# Mutating a minibinder against a BFN domain-containing protein from Bacillota

The binder covered a mostly helical surface on a BFN domain-containing protein from Bacillota. Acidic side chains, exposed aromatic rings and loop prolines lay side by side there, and the first two helices of the 80-residue binder reached across them. All structures here were modeled, so every effect on binding is a prediction rather than a measurement.

Target sequence: METKLKKLVLEGFYHEAENVMLTIPLNAQRDIIMNLAYDTESIAIYGFLRYMLEKNKTKYLLEMTIDVMINPLCFVEGAYEVALFHTRELLKIDFSVETMEKVIFFHDIPEKLVEEKEAEAVAREIIKIEPDNCVANRILKNKK

Starting binder: SRAERELELYIRNVELHLRKLRSMPDEEVERWIARMDFLIENFEERSLSEFADEFSEEDLEELEELLEDYEEFKRRFRRR

A model of the two together, with the target as the first chain:
Amino acid sequence: METKLKKLVLEGFYHEAENVMLTIPLNAQRDIIMNLAYDTESIAIYGFLRYMLEKNKTKYLLEMTIDVMINPLCFVEGAYEVALFHTRELLKIDFSVETMEKVIFFHDIPEKLVEEKEAEAVAREIIKIEPDNCVANRILKNKK
Amino acid sequence: SRAERELELYIRNVELHLRKLRSMPDEEVERWIARMDFLIENFEERSLSEFADEFSEEDLEELEELLEDYEEFKRRFRRR
């Protein structure tokens, strides 16, 4: 099954690849895609995820896409920037502490893709919901 | 379990980074060490401390071996 999915994705047969994915339980789909990305290290995995996102932009697909770009495809130039872009999309449909912490991750990485002012603004939103949140309190204790 | 699957994916991430470190130009190595150290620290804070009892001993042994290899890589590189 994974060999069939791999071939379809690498050759750009995304409709057929999606049909294969739909036969797989939702809780296993993420692991399958992650392992496929590790096996191939190919941007085609992101291409397949974009195909599916264009049809139905769900929290689940966005999280999977972010994970793929941060981890198995992180050596692709621009991967973290793409992951941040999709994290901002995720925030628009899932305004939660969990998603706001994902934005702060991009401040914490060595590349500092999210600047201090944005991290502080996000941290203040977290505090409104969860006043004792460790991530947000750490950010707000650091002065400019 | 979910925790075991996350550990297995993390092991793959460590394997990927170590393989790339061994083959990349020397001028890139310290940047990717900084990134890898961050990812290791992040996993240890969020997942290992919270779910350690749910991990298989075989996976933990594999991870420990990979992390020892990574520390040895850092020592050898920095001695050069």
């Amino acid at each position: 099954m994974e060999t069939k999915l791999k071939k379809l994705v690498l050759e750009g047969f995304y409709h057929e690849a999606e049909n294969v994915m739909l036969t797989i339980p939702l809780n296993a789909q993420r692991d399958i895609i992650m392992n496929l990305a590790y096996d191939t290290e190919s941007i085609a995995i992101y291409g397949f995820l974009r195909y599916m996102l264009e049809k139905n932009k769900t929290k689940y697909l966005l999280e999977m896409t972010i994970d793929v770009m941060i981890n198995p495809l992180c050596f692709v130039e621009g991967a973290y920037e793409v992951a941040l872009f999709h994290t901002r999309e995720l925030l628009k449909i899932d305004f939660s502490v969990e998603t706001m912490e994902k934005v702060i991750f991009f401040h914490d990485i060595p590349e500092k893709l999210v600047e201090e002012k944005e991290a502080e603004a996000v941290a203040r939103e977290i505090i409104k919901i969860e006043p004792d949140n460790c991530v947000a309190n750490r950010i707000l204790k650091n002065k400019k | 379990s979910r925790a075991e699957r996350e550990l297995e994916l993390y092991i793959r991430n460590v394997e990927l980074h170590l393989r790339k470190l061994r083959s990349m130009p020397d001028e890139e190595v310290e940047r990717w060490i900084a990134r890898m150290d961050f990812l290791i620290e992040n996993f240890e804070e969020r997942s290992l401390s919270e779910f350690a009892d749910e991990f298989s001993e075989e996976d933990l042994e594999e991870l420990e071996e990979l992390l020892e290899d990574y520390e040895e890589f850092k020592r050898r590189f920095r001695r050069r």

Helix 1 ran from the target's R30 and D31, past Y38, to E41 and F75. Helix 2 continued from that phenylalanine toward the target's Y80, F105 and E111. Each mutant of the binder was compared with its parent, the best design up to that point.

## Mutant 1

L9->Q, R12->A and R19->K all fell in helix 1. L9 had rested against the target's M34 and Y38. R12 had touched target Y38, hydrogen-bonded to N35 and paired with D39, while R19 had paired with target E41.

The mutant's affinity was estimated to be far below the parent's. Q9 found a hydrogen bond to target R30 and K19 kept the salt bridge, but A12 retained only the Y38 contact. Lost polar contacts and a less hydrophobic position 9 may both have contributed.

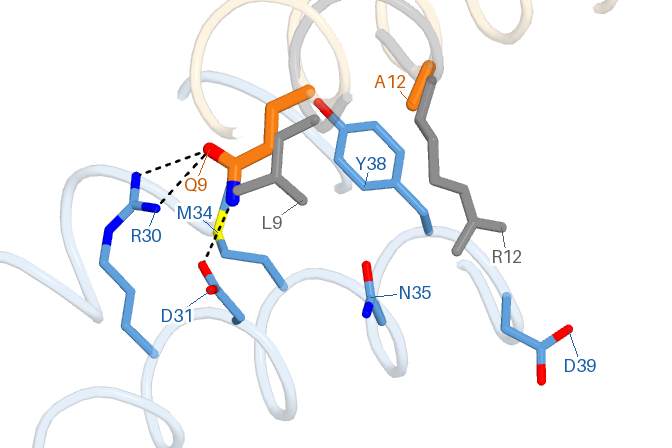
L9->Q and R12->A near target M34, N35, Y38 and D39, with old side chains gray, new ones orange and target residues blue. Each close-up shows one of several predicted models, with close polar atoms joined by dashes; some don't hold up in repeat predictions, and the text doesn't count them.

## Mutant 2

K20->M replaced a helix 1 lysine that lay against the target's F75 and formed a salt bridge with E41.

With this mutation, predicted binding was preserved, and the parent stayed. Methionine kept the ring contact without the charge, suggesting that this salt bridge was dispensable, perhaps because binder R19 also reached target E41.

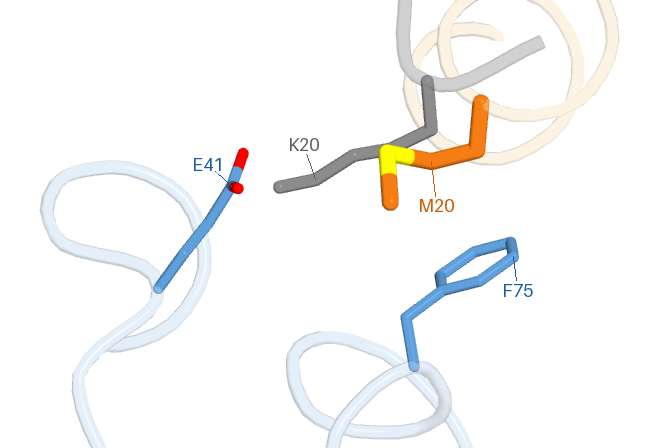
K20->M beside target E41 and F75.

## Mutant 3

F38->K changed the helix 2 ring that sat among the target's F105, D108, I109 and P110.

The computed effect was neutral, so the mutation was not kept. Lysine gave up target I109 and P110, formed a salt bridge with D108 and came near the like-charged R138. The gains and losses probably canceled.

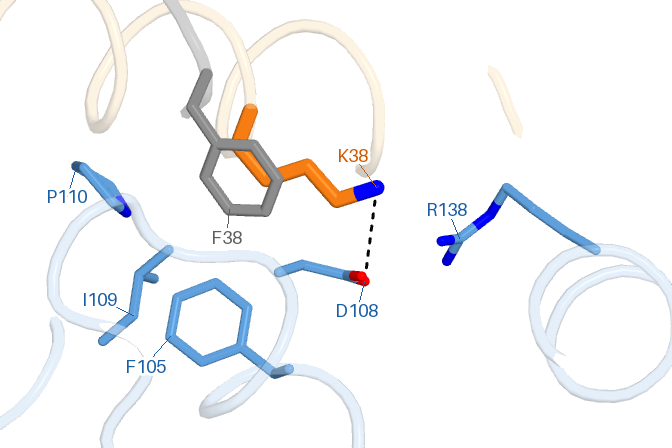
F38->K among target F105, D108, I109, P110 and R138.

## Mutant 4

L9->F enlarged the helix 1 side chain lying against the target's M34 and Y38.

Affinity was estimated to be higher, and this mutant became the parent. F9 kept those neighbors, extended to target D31 and N35, and made a backbone hydrogen bond to Y38. The broad ring probably covered this stretch of helix more fully than leucine had.

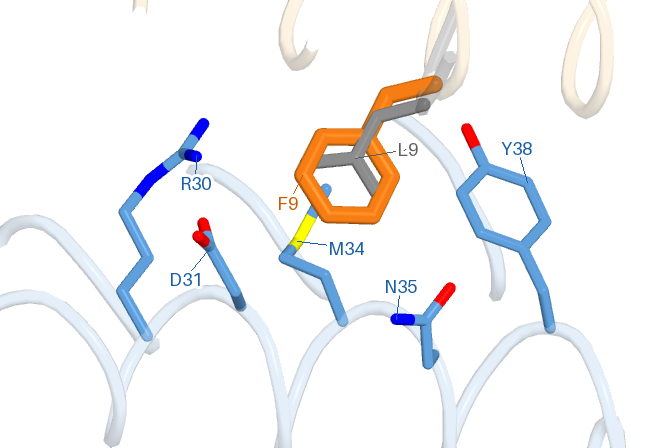
L9->F against target D31, M34, N35 and Y38.

## Mutant 5

F9->Y and R12->K came with M24->G in a binder loop. F9 had spanned target D31, M34, N35 and Y38, R12 had engaged N35, Y38 and D39, and M24 had only grazed F75.

Once these mutations were made, the modeled interaction was severely undermined. Y9 hydrogen-bonded to target D31 but lost N35, K12 lost the D39 salt bridge, and G24 made no lasting contact. Binder E6 also let go of target R30. A hydroxyl may have fitted poorly at position 9, though glycine could also have loosened the loop.

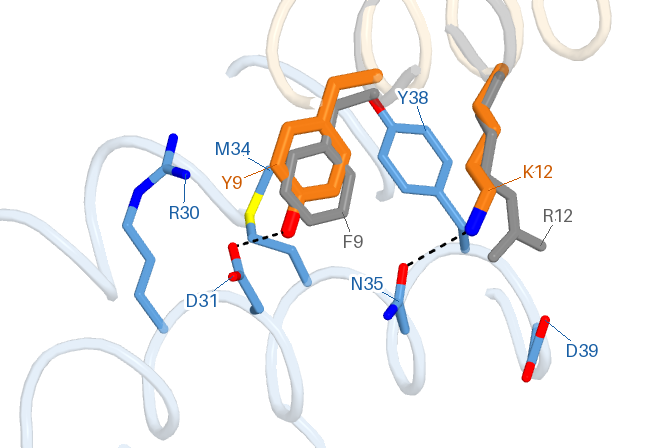
F9->Y and R12->K near target D31, M34, N35, Y38 and D39.

## Mutant 6

N13->L and H17->Y in helix 1 were combined with E27->S in helix 2. N13 had touched target Y38 and hydrogen-bonded to N71, H17 had leaned on F75, and E27 had no regular partner.

The predicted effect on binding was positive, and all three mutations joined F9 in the new parent. L13 lay against target N71 without the hydrogen bond, Y17 covered C74 as well as F75, and S27 remained free. Better nonpolar coverage is a plausible explanation, but no mutation was tested alone.

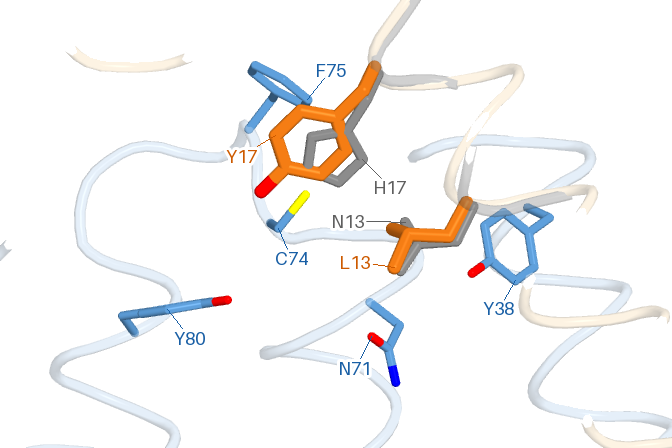
N13->L and H17->Y near target Y38, N71, C74 and F75.

## Mutant 7

F9->Y, R19->Y and R35->E involved both binding helices. F9 had covered the target helix around M34, R19 had paired with target E41, and R35 had rested on target Y80 while pairing with E111.

This mutant's estimated affinity was much lower than the parent's. The binder took a different pose, with Y9 near target F105, Y19 against C74 and F75, and E35 paired with K112. Removing arginines that faced acidic residues may have destabilized the original arrangement.

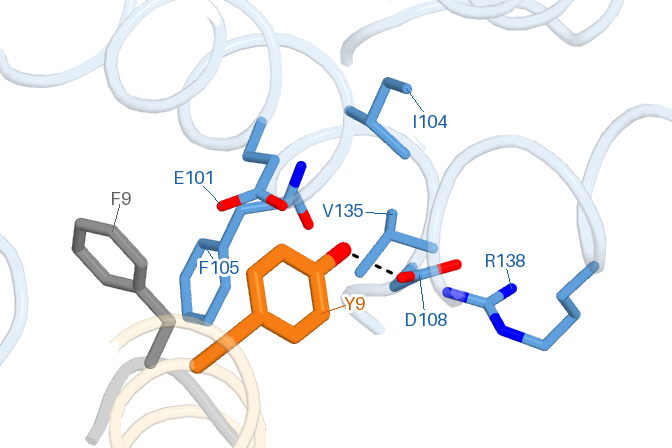
F9->Y near target E101, F105, D108 and V135, with the old binder laid onto the new pose.

## Mutant 8

R12->M, L16->F and K20->E ran along one face of helix 1. R12 had engaged target N35, Y38 and D39, L16 had touched P72 and F75, and K20 had met E41 and F75.

With these in place, the predicted interaction was greatly weakened. F16 added contacts with target Y38 and E41, but M12 kept only Y38, and E20 put a negative charge beside E41. Repulsion is a reasonable suspect, since an uncharged position 20 had been tolerated, although crowding by F16 remains possible.

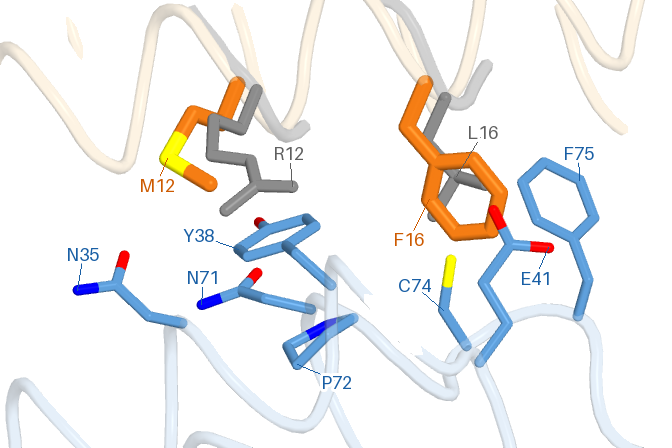
L16->F and R12->M near target N35, Y38, E41, P72 and F75.

## Mutant 9

R35->Y replaced the helix 2 arginine that lay along the target's Y80 and formed a salt bridge with E111.

The computed effect was strongly negative. The pose shifted, and Y35 met target P110 instead of either former partner, while binder F38 lost that proline. This single mutation suggests that arginine's reach and charge helped hold helix 2 in register.

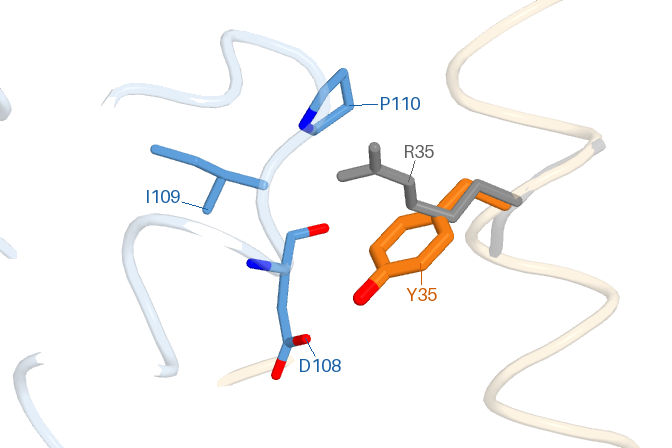
R35->Y near target D108, I109 and P110, with the old binder laid onto the new pose.

## Mutant 10

R12->K, on its own, altered the helix 1 residue engaging the target's N35, Y38 and D39.

Affinity was estimated to be close to that of the parent, which was retained. K12 touched only target Y38, so the hydrogen bond and salt bridge were apparently expendable in this parent. In hindsight, this mutation alone is an unlikely explanation for mutant 5.

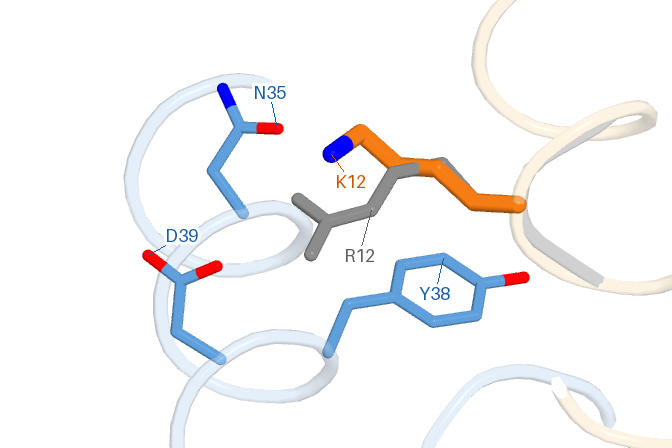
R12->K beside target N35, Y38 and D39.

## Mutant 11

N42->L and A52->R in helix 2 came with R76->E in helix 3. None of the original residues had consistently touched the target.

The modeled interaction was preserved, and the parent stood. L42 reached target F105 without evident benefit, while R52 and E76 stayed off the interface.

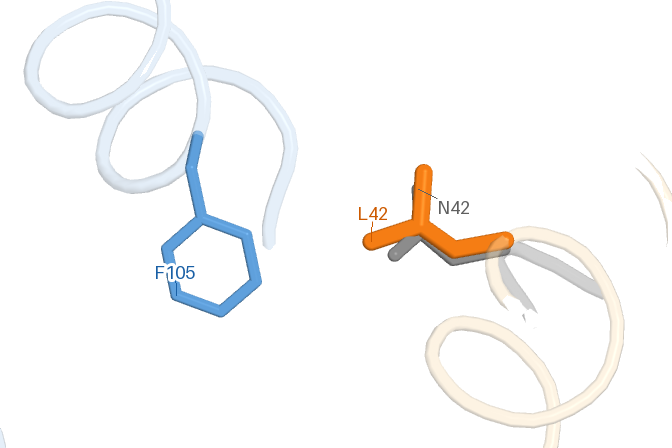
N42->L beside target F105.

## Mutant 12

R5->I, R12->K and L21->M were all in helix 1. R5 had paired with target D31, R12 had engaged N35, Y38 and D39, and L21 had no regular partner.

The predicted effect was neutral, and nothing was carried forward. I5 only brushed target D31, K12 again kept just Y38, and M21 stayed clear. New contacts from binder M24 to target F75 and binder R31 to target E111 may have compensated.

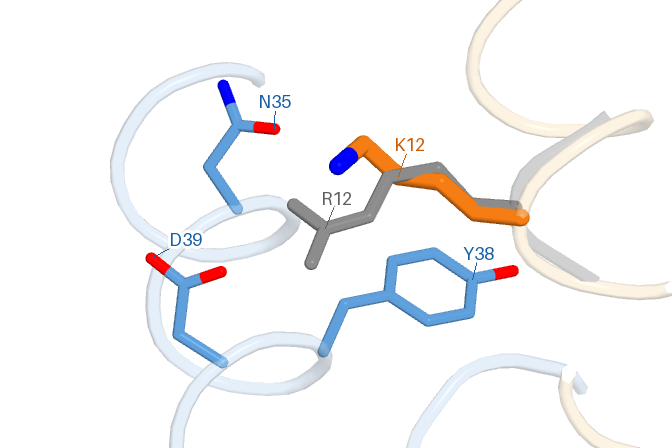
R12->K near target N35, Y38 and D39.

## Mutant 13

F51->H changed a helix 2 residue with no persistent target contact.

The mutant's estimated affinity was about the same as the parent's, and it was not adopted. Histidine also stayed away from the target, which probably explains the indifference.

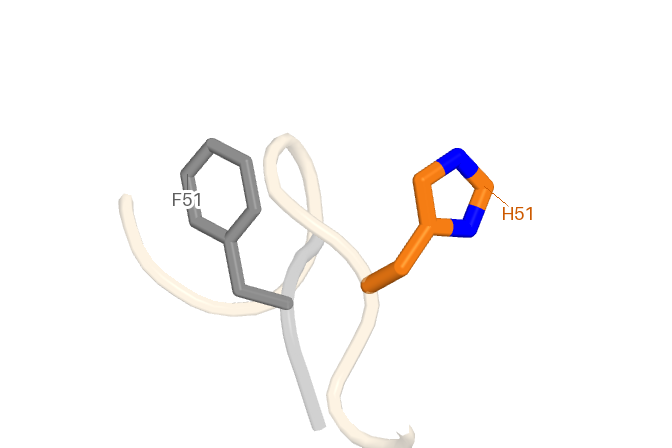
F51->H, with no target residue close enough to draw.

## Mutant 14

R31->L, W32->T and M36->L clustered in helix 2. R31 had only skimmed target E111, W32 had rested on F75, and M36 had no regular partner.

After these mutations, predicted binding held level and the parent was kept. L31 settled against target P110 and E111, T32 still touched F75, and L36 remained free. The large indole seemed replaceable, at least in this combination.

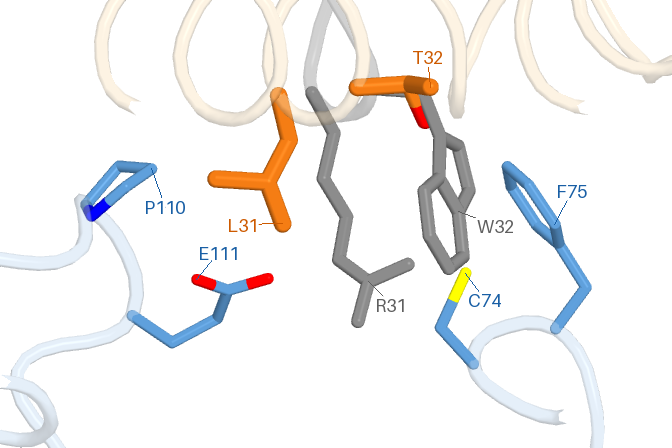
W32->T and R31->L near target C74, F75, P110 and E111.

## Mutant 15

R12->D and K20->A in helix 1 came with R46->H in helix 2. R12 had paired with target D39, K20 had met E41 and F75, and R46 had grazed E101 and V135.

The computed effect was sharply negative, and the binder could not be placed reliably. Aspartate would probably have faced the like-charged target D39, but its share of the loss is unknown.

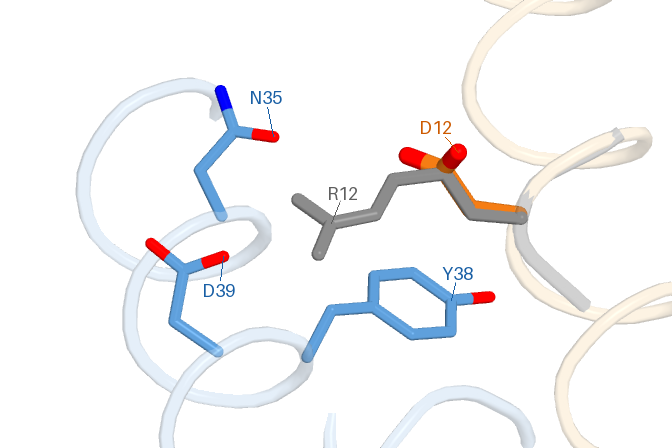
R12->D near target N35, Y38 and D39, with the mutant laid onto the parent's pose.

## Mutant 16

F9->I, K20->Y and R35->L replaced residues that had contacted, respectively, the target's M34 patch, its E41 and F75, and its Y80 and E111.

Affinity was estimated to fall far below the parent's, and no trustworthy binding mode emerged. Losing both F9 and R35 would fit the earlier single mutants as an explanation, though Y20 may also have contributed.

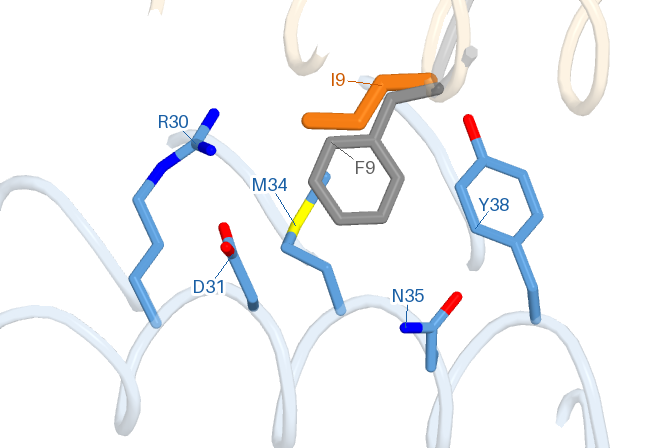
F9->I near target D31, M34, N35 and Y38, with the mutant laid onto the parent's pose.

## Mutant 17

R31->E and W32->Y in helix 2 accompanied D59->S in helix 3. R31 had skimmed target E111, W32 had touched F75, and D59 had no regular partner.

With these mutations, the predicted interaction was badly undermined and the pose became uncertain. Since leucine and threonine had been tolerated at 31 and 32, repulsion between binder E31 and target E111 is a tentative explanation.

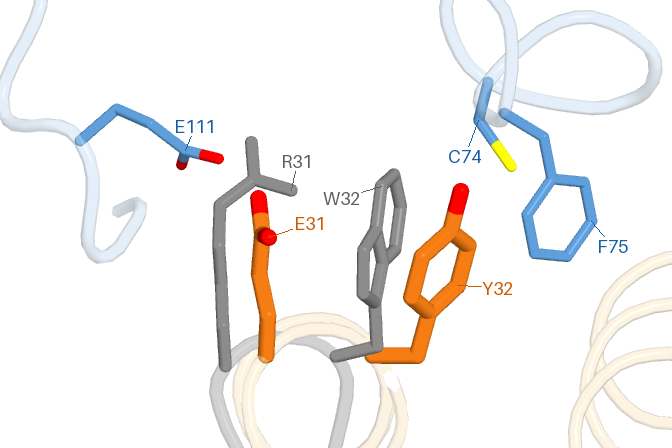
W32->Y and R31->E near target C74, F75 and E111.

## Mutant 18

R12->D and R19->F in helix 1 came with A34->V in helix 2. The arginines had paired with target D39 and E41, and A34 had sat against P110.

The modeled effect was heavily negative, again without a dependable pose. Charge reversal at 12, the loss of R19's charge and crowding by valine could each have played a part.

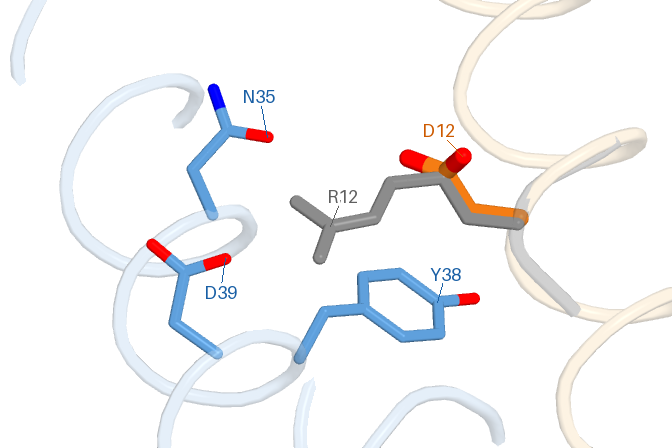
R12->D beside target N35, Y38 and D39, with the mutant laid onto the parent's pose.

## What the target wants from a binder

The best design was mutant 6, carrying L9->F, N13->L, H17->Y and E27->S. It had a confidently modeled interface and was predicted to bind better than the start.

Final binder: SRAERELEFYIRLVELYLRKLRSMPDSEVERWIARMDFLIENFEERSLSEFADEFSEEDLEELEELLEDYEEFKRRFRRR

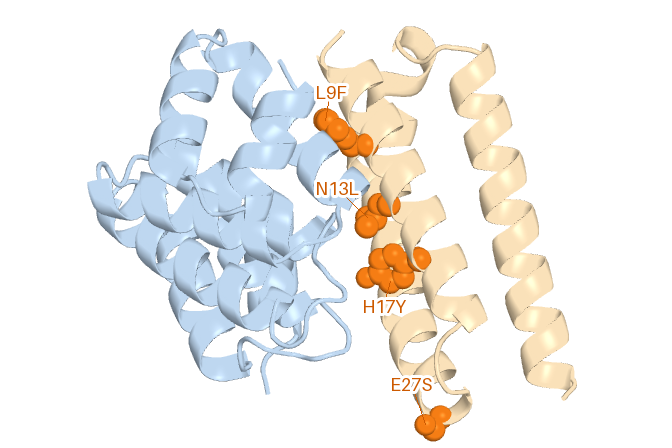
The final complex, with the target pale blue, the binder pale orange and side chains that differ from the start as orange spheres.

The predictions favored nonpolar coverage along helix 1: phenylalanine at 9 over the target's M34 and Y38, and L13, L16 and Y17 across its N71 to F75 stretch. F9 was supported by a single mutation, whereas L13 and Y17 were supported only as a group with S27. On helix 2, they favored arginine at 35, meeting target Y80 and E111.

Other positions looked more forgiving. Binder position 12 accepted lysine, 20 methionine, and 38 either phenylalanine or lysine beside target F105 and D108.

The predictions argued against putting acidic side chains at binder positions 12, 20, 31 or 35, near the target's D39, E41 and E111, and against tyrosine at 9. Each of those was seen only alongside other mutations, so the firmest warning was against trading R35 for tyrosine.